A glycine at the very tip of the chain, the last of a Gly-Gly pair, is the signature residue of this site. The target is subunit 1 of the molybdopterin converting factor from Methanosarcina, and the site runs from that tail across a partly hydrophobic face of strands to the neighbouring loops and helices.

Target sequence: MKIHVKFLATIREITGKPEIELEILPGDTVGTALQALQARYGPEFKEATTGTTAGGIPKVRFLVNGRNTDFLDGFETELKAGDVMVFVPPVAGG

Starting binder, a helical miniprotein of 87 residues: GISPELRKLIDEFKKLMKENKGKAKAIKILKKIEKNFSEKEKEQFYNEIIELIAENPKIDEDFIEIFLANGPPEYSQEIWKALQKRQ

Predicted starting complex, target first:
Amino acid sequence: MKIHVKFLATIREITGKPEIELEILPGDTVGTALQALQARYGPEFKEATTGTTAGGIPKVRFLVNGRNTDFLDGFETELKAGDVMVFVPPVAGG
Amino acid sequence: GISPELRKLIDEFKKLMKENKGKAKAIKILKKIEKNFSEKEKEQFYNEIIELIAENPKIDEDFIEIFLANGPPEYSQEIWKALQKRQ
């Protein structure tokens, strides 16, 4: 079964594509999808999507169907067929 | 009514969103509204943004998704519905 994955801003620059389809299995989560995409796109993508910035904010936030996963189950948020998962990097705060 | 200060912030945010410019400034405005205004005043802001998105198919989805990622969860489904309504 498939989900739609969107990459914003600097993440899009790394992948070279604004969005893709990703094959998932029952029980896959935001976390397992992230790991699969890190394997697909390699170390620059992994660096951009892992951990926090020097300022202590996440290097990426996730939406699933418009909802920030911080208000769901975080990395354990389960994915279903047709879901839209979005990688949102930090925006420079000025 | 709303305070002149809130009206100014809402109008500036809507301009940035319509022009697809200044995402960092828009996030600062969002956080200022979240921090400094009553729940009723914040509802006014979010309702105006929901209406703006629904009425303006030219607003960039990236801007809306950044807004969703940085805003409170209470309005996320209404904003998402507004985005889908454009399609």

All structures and effects on binding here are a model's predictions, plausible but unmeasured. Each design changes the parent sequence, meaning the best one so far, and is compared with it.

## Design 1: position 73

What does Pro73→Tyr do in the binder's fifth helix, where the proline rests against the target's Phe71?

Prediction: The predicted effect is negative. The model cannot place this variant on the target with confidence. Tyrosine could in principle stack on phenylalanine, but the position may depend on proline's compact ring and constrained backbone.

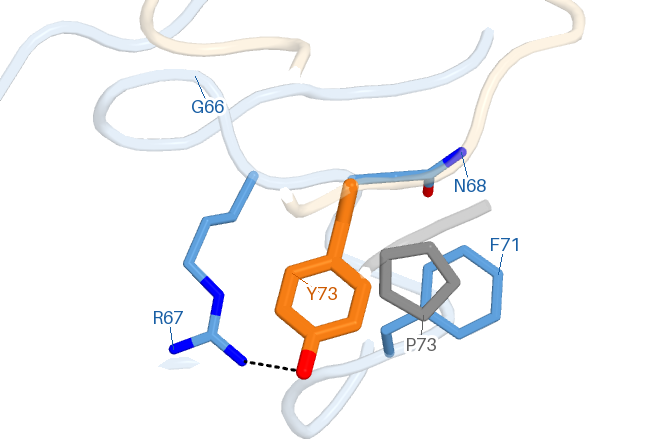
Pro73→Tyr near the target's Arg67 and Phe71, with the old side chain gray, the new one orange and target residues blue. Throughout, dashed lines are the polar contacts of just the one model drawn; a bond that most other predictions lack is treated as absent in the text.

## Design 2: position 76

The binder's Ser76, in the same helix, only grazes the target's Gly66 and Arg67. What follows from Ser76→Met?

Prediction: This change has a negative predicted effect, and no reliable binding arrangement emerges. There may be too little room beside the target's loop for a long side chain.

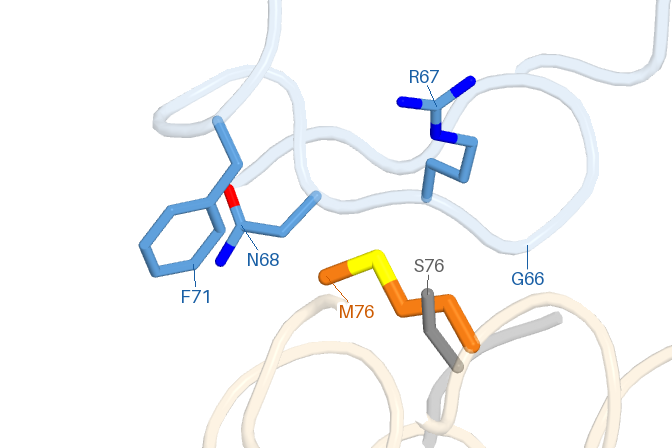
Ser76→Met, overlaid on the parent's pose, with the target's Gly66, Arg67, Asn68 and Phe71.

## Design 3: position 68

How does Leu68→Ser fare in the binder's fourth helix, where the leucine lies against Leu63 on a target strand?

Prediction: The effect is predicted to be negative, and the complex becomes uncertain. Small, polar serine probably cannot supply the hydrophobic cover that one leucine gives another.

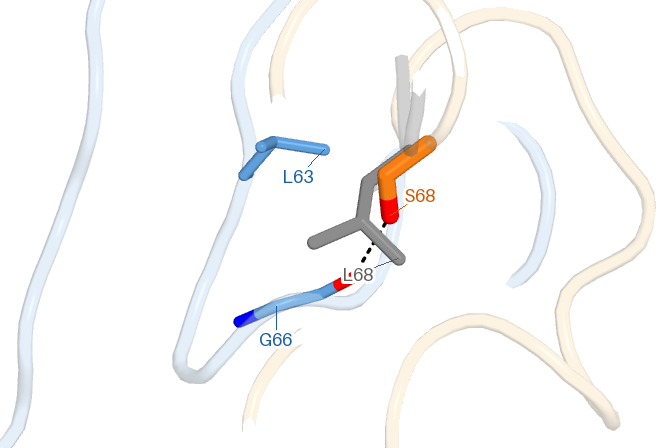
Leu68→Ser with the target's Leu63 and Gly66.

## Design 4: position 62

Asp62, also in the binder's fourth helix, forms a salt bridge with the target's Arg12 and touches its Leu8. What about Asp62→Ala?

Prediction: Here the predicted effect is negative, with no dependable placement of the binder. Alanine suits a helix but has no charge to offer the arginine, which likely explains the setback.

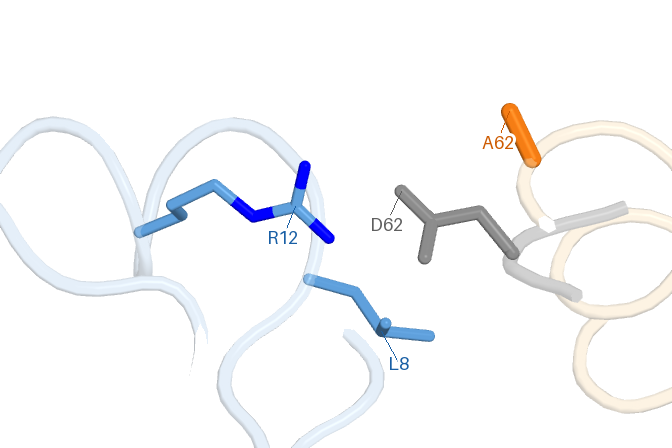
Asp62→Ala with the target's Leu8 and Arg12.

## Design 5: position 68

What happens with Leu68→Lys, which replaces the binder leucine that meets the target's Leu63?

Prediction: The predicted effect is strongly negative. The model finds no convincing way to dock the variant. Lysine has a hydrocarbon stem, but its charged tip is presumably costly to bury at a hydrophobic contact.

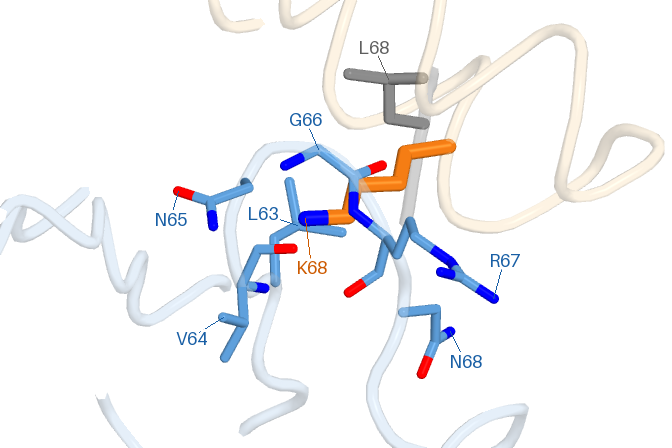
Leu68→Lys, overlaid on the parent's pose, with the target's stretch from Leu63 to Asn68.

## Design 6: position 61

The binder's Glu61, in the fourth helix, makes a salt bridge with Lys6 on a target strand. How does Glu61→Gln compare?

Prediction: A negative effect is predicted, and the binder's position is left in doubt. Glutamine keeps the shape but drops the charge, so this particular parent sequence may lean on the attraction to the lysine.

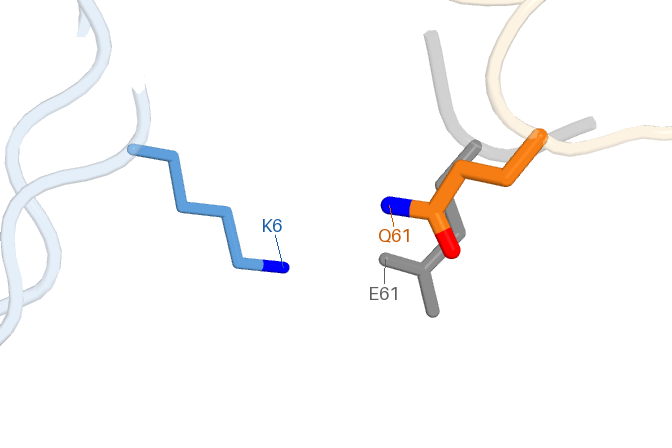
Glu61→Gln with the target's Lys6.

## Design 7: position 28

Lys28, in the binder's second helix, has no lasting contact with the target. What comes of the charge reversal Lys28→Glu?

Prediction: The predicted effect is negative and large, leaving no trustworthy model of the complex. The contacts do not explain this, though repulsion from the carboxylate that ends the target's tail is conceivable.

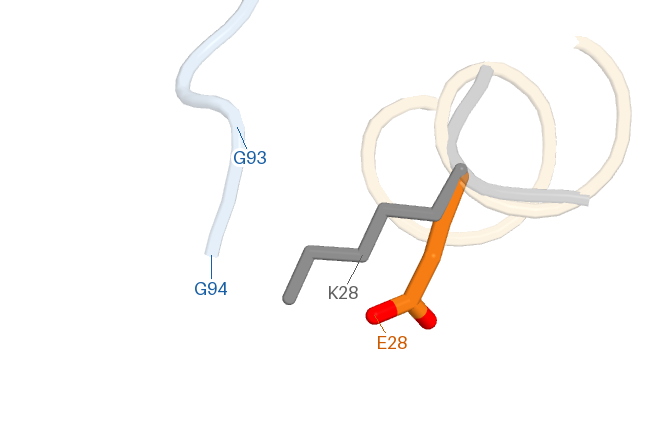
Lys28→Glu, overlaid on the parent's pose, with the target's Gly93 and Gly94.

## Design 8: position 68

What does Leu68→Trp do to the binder, whose leucine sits against the target's Leu63?

Prediction: The change is negative in its predicted effect, and the docking is unresolved. Tryptophan is hydrophobic but probably too bulky. Together with serine and lysine, it suggests that this spot needs both leucine's size and its nonpolar character.

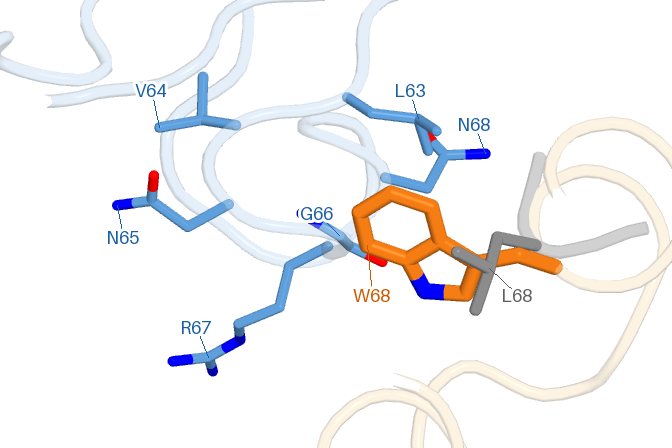
Leu68→Trp, overlaid on the parent's pose, with the target's stretch from Leu63 to Asn68.

## Design 9: position 61

How does Glu61→Ser fare, replacing the binder's salt-bridge partner for the target's Lys6?

Prediction: The model predicts a strongly negative effect and cannot settle on a bound arrangement. Serine lacks glutamate's length as well as its charge and is less at home in a helix, which may be why it does worse than glutamine.

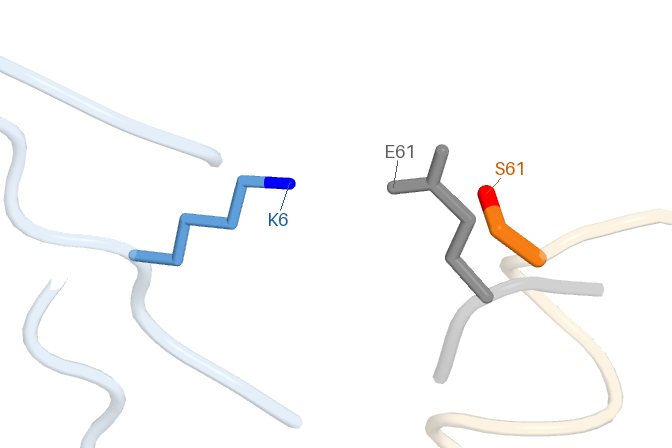
Glu61→Ser with the target's Lys6.

## Design 10: position 22

Gly22 lies in the loop before the binder's second helix and makes no consistent contact with the target. What follows from Gly22→Asp?

Prediction: The predicted effect is positive, and Asp22 joins the parent sequence. It just brushes the target's terminal Gly94, too light a touch to explain the gain. Aspartate may instead steady the loop or the start of the helix that meets the tail.

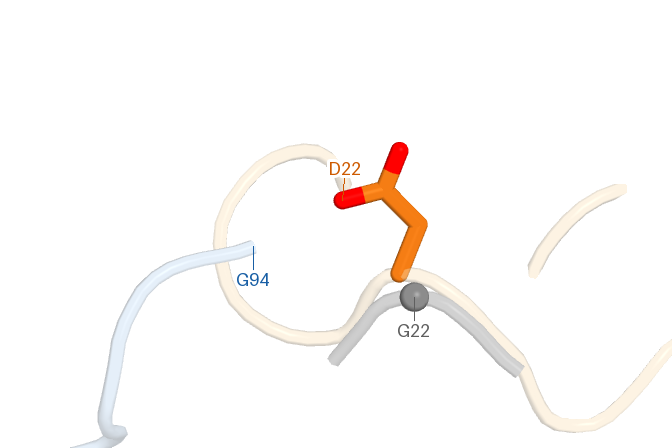
Gly22→Asp with the target's Gly94.

## Design 11: position 65

Glu65, in the binder's fourth helix, forms a salt bridge with the target's Lys6 and lies against its Leu63 and Val86. What does Glu65→Tyr bring?

Prediction: A large positive effect is predicted, so Tyr65 is carried forward alongside Asp22. The tyrosine hydrogen-bonds to the target's Lys6 and packs against Lys6, Leu8, Leu63 and Val86. Its ring probably suits this hydrophobic patch better than a carboxylate does, while its hydroxyl can still partner the lysine.

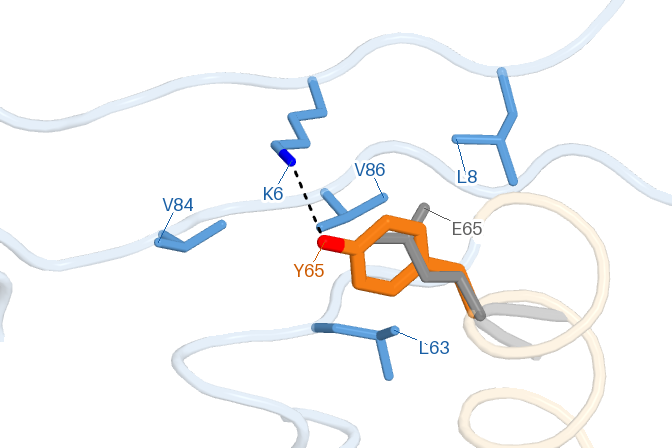
Glu65→Tyr with the target's Lys6, Leu8, Leu63, Val84 and Val86.

## Design 12: position 15

What about Lys15→Arg in the binder's first helix, where the lysine has no steady partner on the target?

Prediction: The predicted effect is neutral, and the parent sequence keeps its lysine. Arginine also stays clear of the target, so exchanging positive side chains here presumably leaves the interface undisturbed.

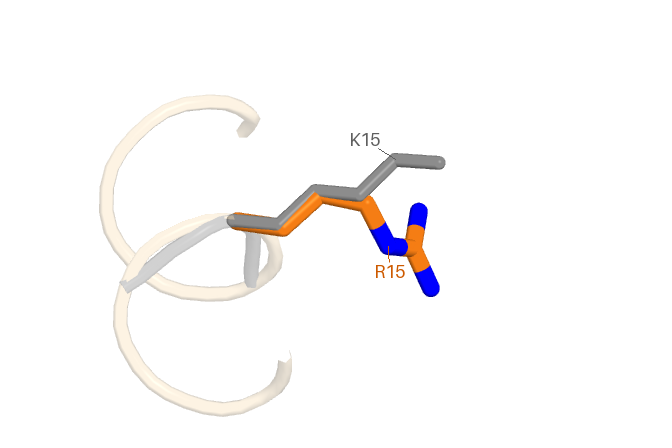
Lys15→Arg, with no target residue near enough to be drawn.

## Design 13: position 45

Phe45, in the binder's third helix, makes no regular contact with the target. How does Phe45→Met turn out?

Prediction: The effect is predicted to be strongly negative. Methionine does not engage the target either, although the binder's Leu68 gains a contact with the target's Gly66. That does not account for the loss. The aromatic ring may support the binder's own fold in a way that flexible methionine cannot.

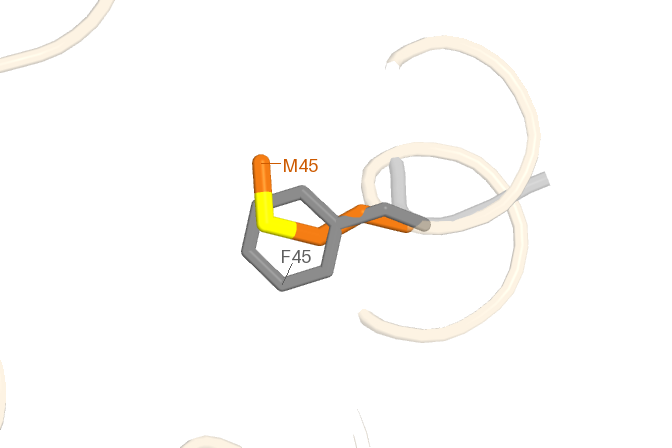
Phe45→Met, with no target residue within drawing range.

## Design 14: position 66

Ile66, in the binder's fourth helix, packs against the target's Leu8 and Val91. What does Ile66→Leu do?

Prediction: The predicted effect is negligible, and isoleucine stays. Leucine holds on to the target's Val91 but not Leu8, and the binder's Ile27 loses its own contact with Val91. A hydrophobic side chain of the same size seems adequate despite these shifts.

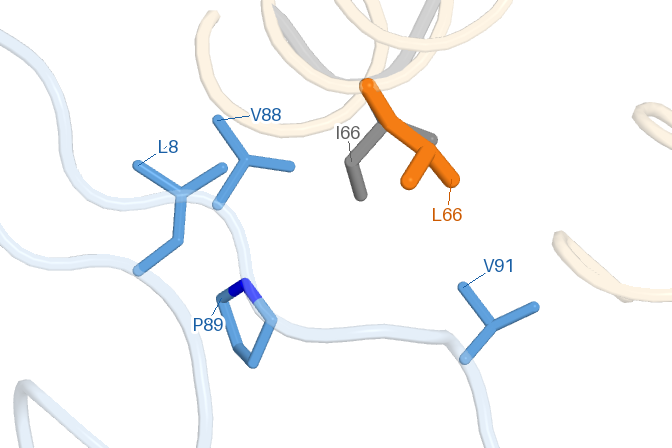
Ile66→Leu with the target's Leu8, Val88, Pro89 and Val91.

## Design 15: position 61

The binder's Glu61 still forms its salt bridge with the target's Lys6. What happens with Glu61→Arg?

Prediction: The predicted effect is about neutral, and glutamate is retained. Arginine puts a positive charge close to the lysine, so the salt bridge is evidently dispensable in this model. Glutamine and serine were tried in the starting binder. With Asp22 and Tyr65 present, the interface may be secure enough to tolerate losing the bridge.

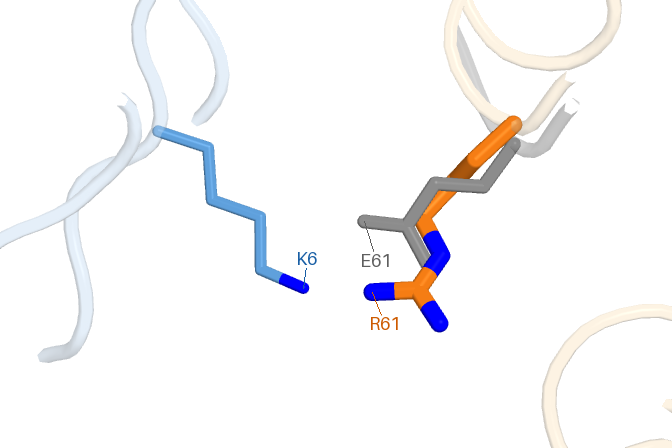
Glu61→Arg with the target's Lys6.

## Design 16: position 73

How does Pro73→Val compare, at the binder position that touches the target's Phe71?

Prediction: Its predicted effect is negative, even though valine still packs against Phe71. Since both a small and a large replacement do worse, proline's contribution probably includes shaping the backbone near the start of the fifth helix.

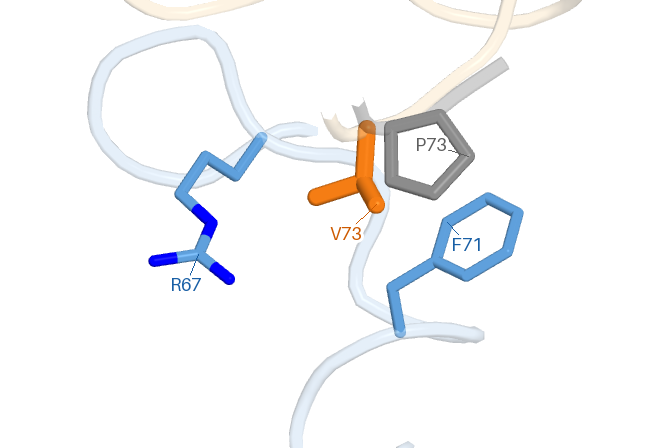
Pro73→Val with the target's Arg67 and Phe71.

## Design 17: position 70

Asn70, at the end of the binder's fourth helix, only skims the target's Arg61. What comes of Asn70→Leu?

Prediction: The predicted effect is essentially nil, so the change is not kept. Leucine packs against the target's Arg61, while the binder's Ala69 loses touch with the target's Leu63. The gain and loss may cancel.

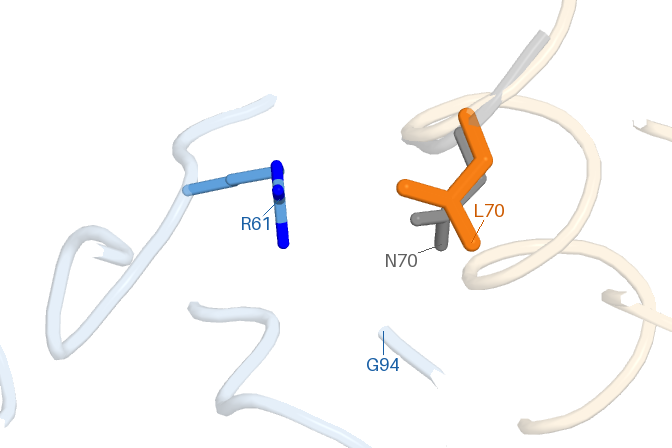
Asn70→Leu with the target's Arg61 and Gly94.

## Design 18: position 80

Trp80, in the binder's fifth helix, covers the target's Asn65, Gly66 and Val84. What follows from Trp80→Thr?

Prediction: The model gives a negative effect. Threonine hardly reaches Asn65 and Gly66 and misses Val84, and the binder's Gln77 no longer packs against the target's Arg67. A broad, flat ring probably suits this surface, where the glycine leaves the backbone exposed.

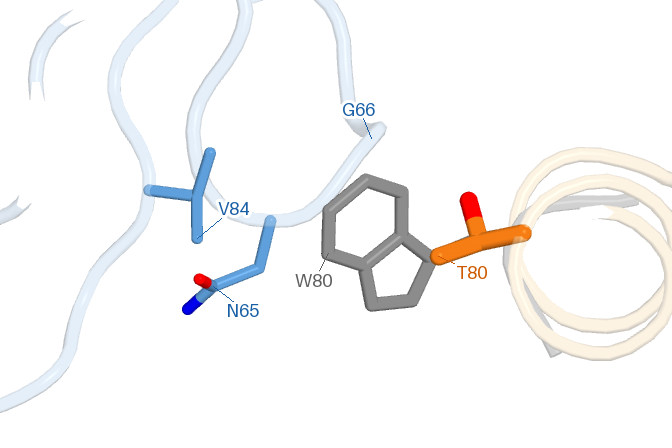
Trp80→Thr with the target's Asn65, Gly66 and Val84.

## What the target wants

The best binder is design 11, which carries Gly22→Asp and Glu65→Tyr. It is predicted to be far better than the start, with a confidently modelled interface.

Final sequence: GISPELRKLIDEFKKLMKENKDKAKAIKILKKIEKNFSEKEKEQFYNEIIELIAENPKIDEDFIYIFLANGPPEYSQEIWKALQKRQ

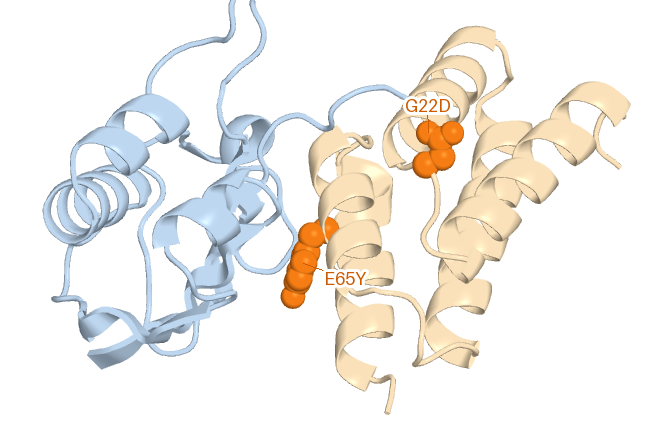
The whole final complex, with the target pale blue, the binder pale orange and the side chains that differ from the start as orange spheres.

The predictions favor a binder whose fourth helix covers the target's hydrophobic strand face. The largest gain comes from tyrosine at binder position 65, which combines packing with a hydrogen bond to the target's Lys6. Around it, the binder does best with leucine at 68 for the target's Leu63, isoleucine or leucine at 66 for Val91, and aspartate at 62 for Arg12. Glutamate at binder position 61 matters in the starting sequence, but arginine serves about as well in the improved one.

In the binder's fifth helix, the predictions favor proline at 73 against the target's Phe71, small serine at 76, and a broad tryptophan at 80 over the target's Asn65 and Gly66. Aspartate is preferred to glycine at binder position 22, near the target's tail. The binder's Lys23, Ala24 and Ile27 also meet that tail, and its Ala69 and Gln77 hydrogen-bond to the target's Asn68 and Asn65 respectively, though none of these was varied.

The predictions argue against small polar, charged or oversized side chains at binder position 68, and against trimming its Asp62 or Trp80. They also favor keeping the binder's Lys28 and Phe45, whose replacements carry large predicted penalties although neither residue steadily touches the target.